Side-chain replacements in a nanobody against a DUF4406 domain-containing protein

The target, a DUF4406 domain-containing protein, posed a mixed chemical problem. Its site combined the edge of a strand, nonpolar side chains and several charged groups, so a binder had to cover greasy surface while compensating any polar atoms it took away from water.

Target sequence: MSKTIFISQPMGGLSDEQVLQERTAAISKAKALLGEDVAPLETFFDDFGPAAKPLDYLARSIEFLAKADVAIFAPGWKNARGCRIEHQCAEDYGIPVMEV

Starting nanobody: QVQLQESGGGLVQPGGSLRLSCAASGFTISTAVMSWVRQAPGEGREWVSGILVNFDLTDYADSVKGRFTIARDNVKNTLYLLMDSLKSDDTAVYYCAKSRTFTYGLSIVKIDSWGQGTQVTVSS

Modelled complex:
Amino acid sequence: MSKTIFISQPMGGLSDEQVLQERTAAISKAKALLGEDVAPLETFFDDFGPAAKPLDYLARSIEFLAKADVAIFAPGWKNARGCRIEHQCAEDYGIPVMEV
Amino acid sequence: QVQLQESGGGLVQPGGSLRLSCAASGFTISTAVMSWVRQAPGEGREWVSGILVNFDLTDYADSVKGRFTIARDNVKNTLYLLMDSLKSDDTAVYYCAKSRTFTYGLSIVKIDSWGQGTQVTVSS
Repeated sequence: MSKTIFISQPMGGLSDEQVLQERTAAISKAKALLGEDVAPLETFFDDFGPAAKPLDYLARSIEFLAKADVAIFAPGWKNARGCRIEHQCAEDYGIPVMEV
Repeated sequence: QVQLQESGGGLVQPGGSLRLSCAASGFTISTAVMSWVRQAPGEGREWVSGILVNFDLTDYADSVKGRFTIARDNVKNTLYLLMDSLKSDDTAVYYCAKSRTFTYGLSIVKIDSWGQGTQVTVSS
């Protein structure tokens, strides 16, 4: 049974391609530290319409956070508003937090 | 409700070994971040070791790496610190801690709860 990981990383100022590349790198690092069989939650959302607000993305991200066995926070997370909010949610609601 | 009860401290000669135990109640350690923190006389608290229990991922302060081993028994809900090659600098009160955060490679943790501590004294 695979354990799930939630990856929180800064996305501001990045293209979708850059976000996906950094996400892939974060997943590779997580597998190196935690085991190859960990299951990353699918949190690159590409199905929001043009009217979506940043809070819509955060709300869905938090739904996935609730399913995680550990929440992993990449370098630079403290400078990203969404990452800080996810970090606080994980701490307050009992999802183990790992900072890399 | 969360309670952590350390035991196993004592007086030991340099080069000796001790095993510290921490019986946990009010939560299950298997899904927690657990750590050992120590405080020498006149010093601030120093993080010693931590474990992200559900992934069996451990980390150690440089000062104890290679000499100390963090371990656990999920059935007994108990955390351990196996200390080998003890030095006078290891003299401290050792606390078991429940943490929210495991900061791999940086040895920085936010601690929710501490135990009462157990004294380790290394002297000839």

All structures and binding outcomes here were computed predictions, and none was measured in an assay. Residues were numbered sequentially along each chain, not by an antibody scheme. Each step altered the working design, meaning the best nanobody so far.

1. The first replacement was T to V at position 103 in CDR3, where threonine hydrogen-bonded to target E99. Neither the variant nor the working design was predicted to be the better binder, so T103 stayed. Valine lay against E99 without the bond, which suggested that the hydroxyl added little.

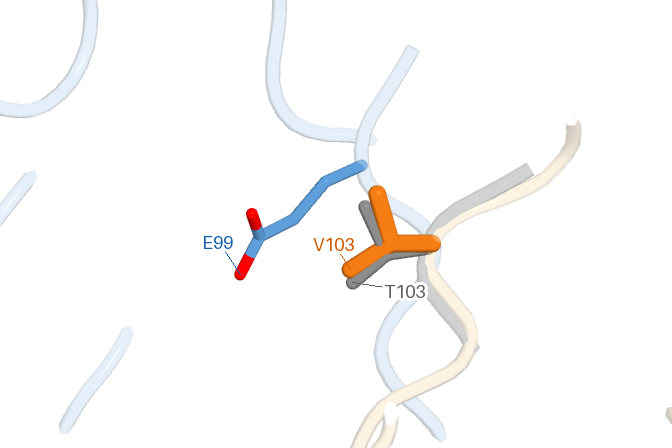
T to V at position 103 beside target E99, with the old side chain gray, the new one orange and the target blue. In every panel, a dashed line is a polar contact in that particular model; the text follows the consensus of the predictions, so the two can differ.

2. Next came Y to P at position 104 in CDR3, where tyrosine rested on target L33. The variant outperformed the working design in predicted binding and took its place. Proline met target M98, while binder L52 gained target P96 and binder F55 lost target I5. A smaller, nonpolar residue may have fitted better beside the target strand.

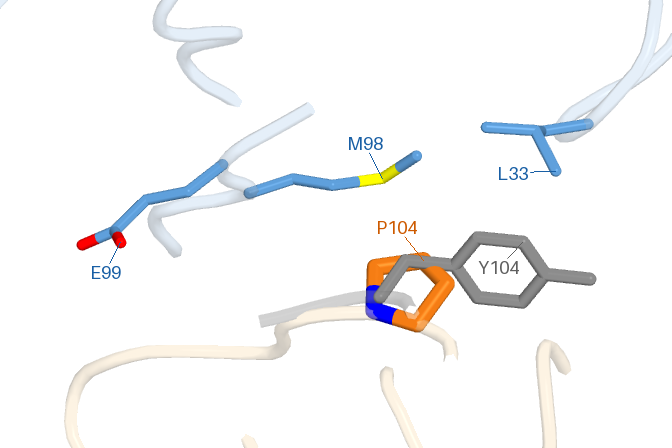
Y to P at position 104, with target L33, M98 and E99.

3. This step combined N to E at position 54 with F to I at position 55, both in CDR2. N54 made a backbone hydrogen bond to target K3, and F55 touched target K3, L34, D69 and V70. Predicted affinity decreased sharply, and the pair was dropped. The variant could not be placed reliably on the target. Either a new negative charge near D69 or the loss of the aromatic ring could have been responsible.

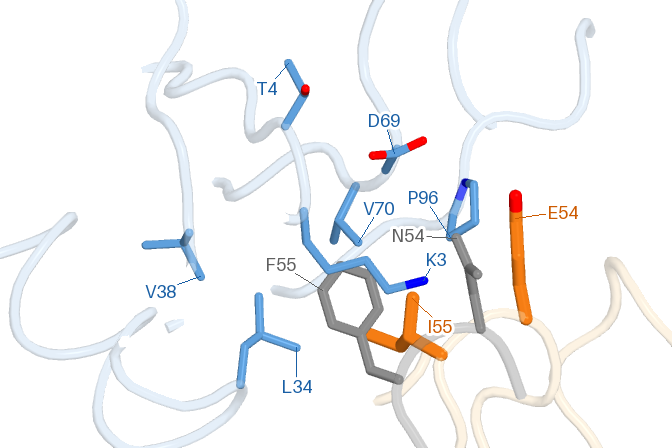
N to E at position 54 and F to I at position 55, with target residues including K3, L34, D69 and V70.

4. The replacement was T to R at position 103, where threonine now leaned on target E99. The variant was predicted to bind about the same and was not kept. Arginine added a salt bridge to E99, whose benefit may have been offset by the cost of desolvating and ordering a long side chain.

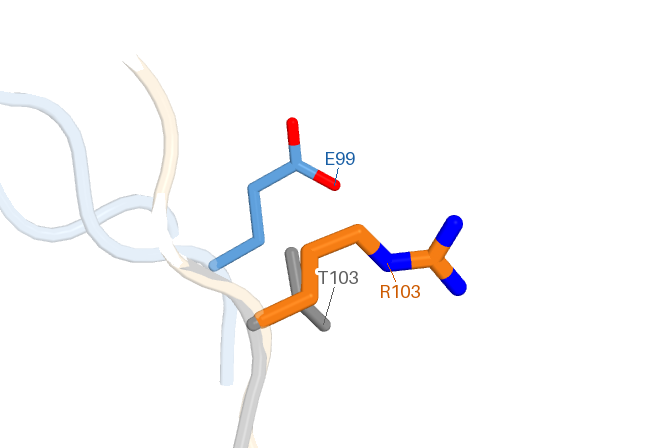
T to R at position 103, with target E99.

5. R to T at position 100 altered a CDR3 residue that touched target E91 and paired its backbone with target V97. Neither design emerged as the better predicted binder, and R100 stayed. Threonine preserved both contacts, so arginine's length and charge appeared dispensable.

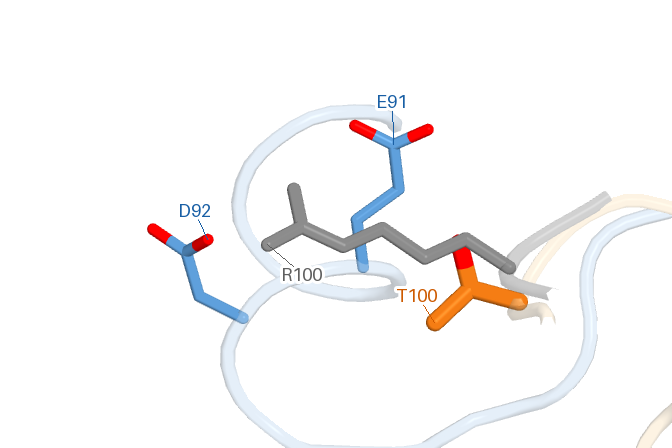
R to T at position 100, with target E91 and D92.

6. F to I at position 55 was paired with L to M at position 57. In CDR2, F55 lay against target K3, L34, D69 and V70, and L57 against target M98. In predicted binding the variant greatly underperformed the working design, which stood. No dependable bound arrangement emerged. Isoleucine at 55, shared with step 3, was the natural suspect, although neither step tested it alone.

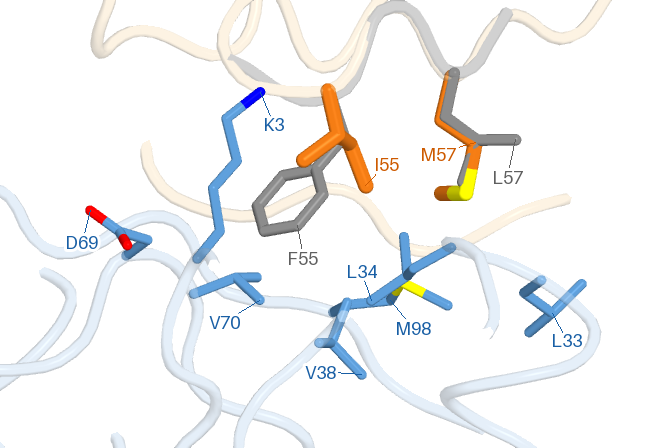
F to I at position 55 and L to M at position 57, overlaid on the earlier design's pose, with target residues including K3, L34, V70 and M98.

7. N to W at position 54 changed a residue that touched target K3 and made a backbone hydrogen bond to it. Predicted affinity decreased, so N54 remained. Tryptophan kept those contacts and reached target D69, and binder F55 regained target I5. These added contacts did not explain the loss, though the large ring may have strained the loop.

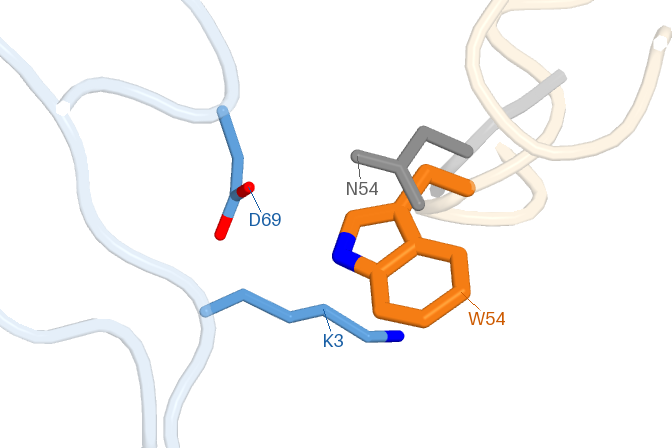
N to W at position 54, with target K3 and D69.

8. This step joined L to F at position 57 with T to V at position 103. The old residues touched target M98 and E99, respectively. The variant was predicted to bind better, and both replacements were carried forward. F57 spanned target L33, L34 and M98, while V103 stayed on E99. Fuller coverage of that nonpolar patch seemed the likelier cause, since valine alone had been neutral in step 1, albeit in an earlier design.

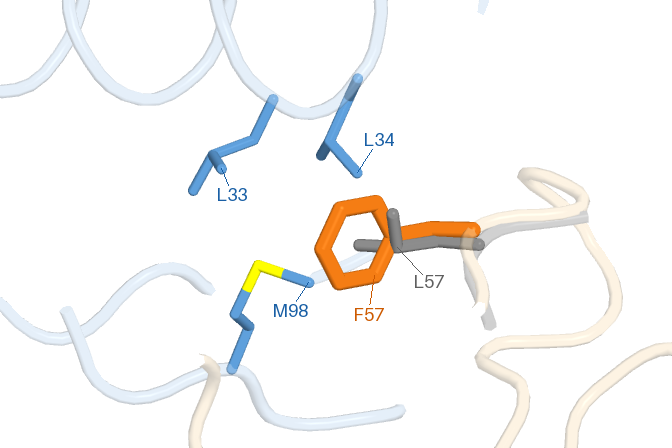
L to F at position 57, with target L33, L34 and M98.

9. V to P at position 33 altered a CDR1 residue that only grazed target V97. Of the two, the working design was by far the better predicted binder, and it was retained. The variant had no trustworthy placement. Because so little contact was at stake, proline probably disturbed the nanobody's own backbone, restricting its angles and removing an amide hydrogen.

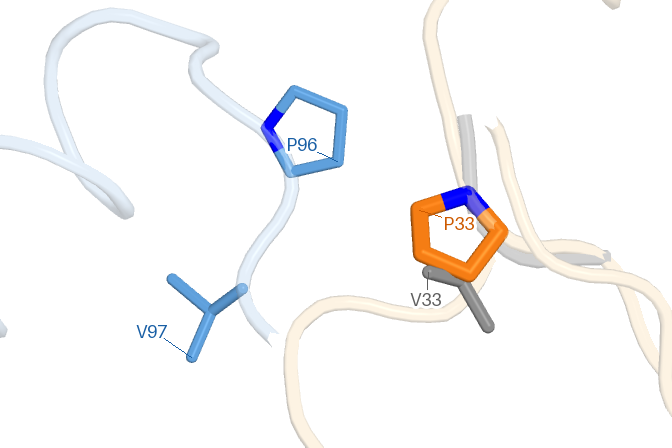
V to P at position 33, overlaid on the earlier design's pose, with target P96 and V97.

10. Next was P to L at position 104, where proline sat on target M98. The variant outperformed the working design in modelled binding and succeeded it. Leucine reached target L33 and V100 and paired its backbone with target E99, although binder L52 lost target P96. Unlike proline, leucine can donate a backbone hydrogen bond, and this probably helped alongside its nonpolar reach.

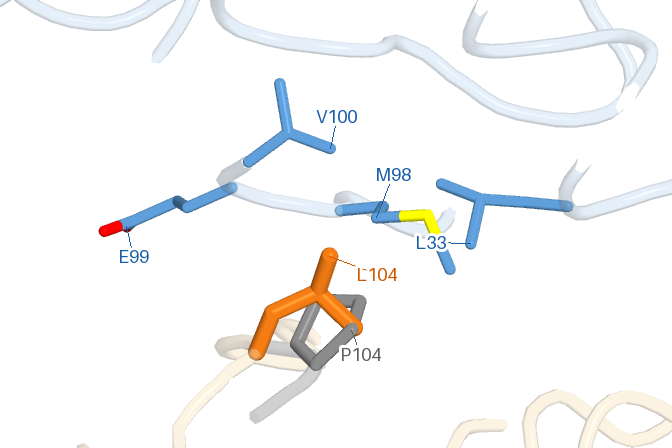
P to L at position 104, with target L33, M98, E99 and V100.

11. F to L at position 57 exchanged the ring lying across target L33, L34 and M98 for the original residue. Predicted affinity decreased greatly, so F57 stayed. Leucine no longer reached L33, and the hydrogen bonds from binder N54 to target D69 and binder L104 to target E99 disappeared. This single replacement supported the reading of step 8 and suggested that the ring also steadied neighboring contacts.

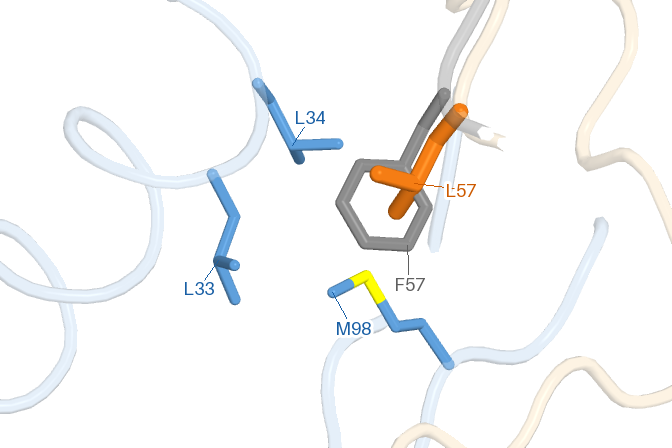
F to L at position 57, with target L33, L34 and M98.

12. The replacement was L to F at position 52 in CDR2, where leucine touched target V70. The variant was predicted to bind far worse and was set aside. Phenylalanine added target P96 and M98, but binder N54 lost its bond to target D69, binder F55 lost target I5, and binder R100 stopped packing against target E91. The extra bulk may have wedged the surfaces out of alignment.

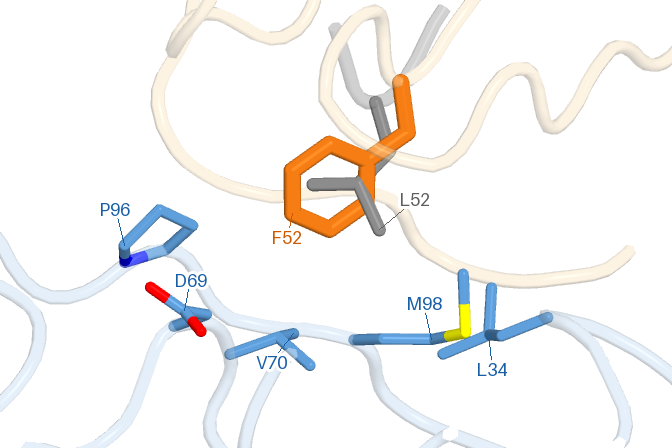
L to F at position 52, with target L34, D69, V70, P96 and M98.

13. F to W at position 57 again changed the residue covering target L33, L34 and M98. The working design was much the better predicted binder of the two and kept its place. Tryptophan retained all three contacts and added a hydrogen bond to the L33 backbone, so the contacts left the result unexplained. With leucine also disfavored, the patch seemed to need a closely matched size and shape.

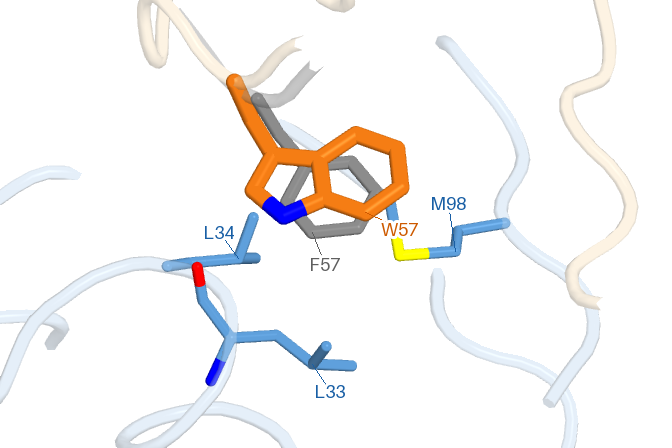
F to W at position 57, with target L33, L34 and M98.

14. Next came V to I at position 33, where valine brushed target V97. Predicted binding paralleled that of the working design, and valine remained. Isoleucine touched target P96, while binder R100 lost a hydrogen bond to the backbone of target E91. Both branched residues presumably supported a backbone shape that proline could not.

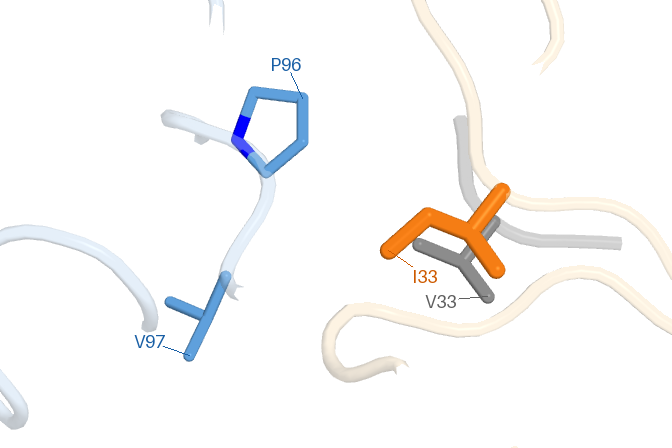
V to I at position 33, with target P96 and V97.

15. L to G at position 106 changed a CDR3 residue with no persistent target contact. Predicted affinity increased, and the variant became the working design. Glycine had no lasting contact either, so the interface offered no direct explanation. Its backbone freedom may have eased the turn of the loop.

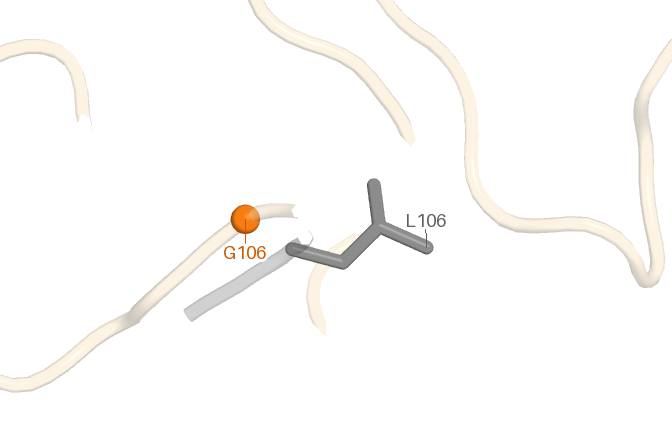
L to G at position 106, with no target residue near enough to be drawn.

16. F to T at position 102 altered a CDR3 residue that rested on target M98 and paired its backbone with target V97 and E99. The variant was predicted to bind far worse, so F102 was kept. Threonine held only the V97 bond, and binder T101 and L104 also lost contacts with E99. The ring probably helped hold this stretch along the target strand.

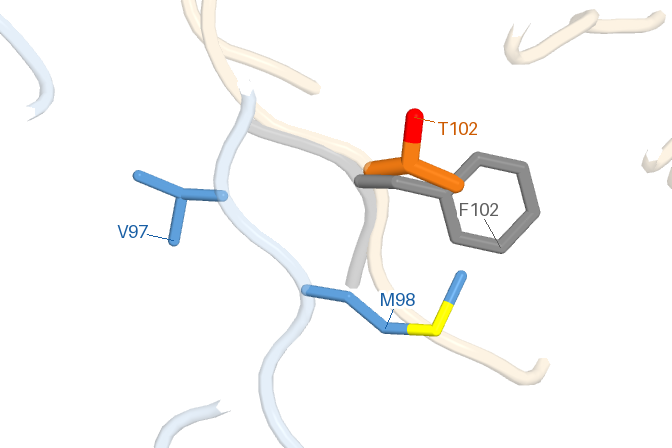
F to T at position 102, with target V97 and M98.

The best design overall came from step 15 and was predicted to bind far better than the start. It carried L to F at position 57, T to V at position 103, Y to L at position 104 and L to G at position 106.

Final nanobody: QVQLQESGGGLVQPGGSLRLSCAASGFTISTAVMSWVRQAPGEGREWVSGILVNFDFTDYADSVKGRFTIARDNVKNTLYLLMDSLKSDDTAVYYCAKSRTFVLGGSIVKIDSWGQGTQVTVSS

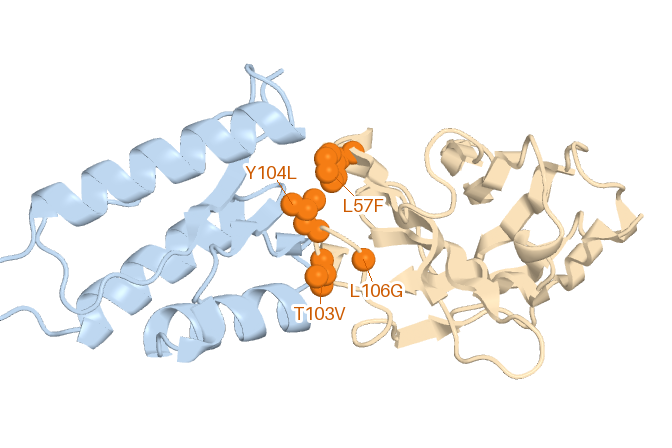
The final complex, with the target pale blue, the binder pale orange and the side chains that differ from the start as orange spheres.

The predictions favored a binder that gripped two neighboring surfaces. In CDR2, this meant nonpolar side chains of matched size: leucine at 52 against target V70, phenylalanine at 57 across target L33, L34 and M98, and probably phenylalanine at 55, with asparagine at 54 bonding to target K3 and D69. In CDR3, it meant backbone pairing with target V97 and E99, supported by phenylalanine at 102 and leucine at 104, with glycine at 106 away from the contact. Binder T101 and K110 engaged target E91 but were never varied, while positions 100 and 103 tolerated the alternatives tried. The predictions disfavored proline at binder position 33, large rings at 52 or 54, leucine or tryptophan at 57, and threonine at 102.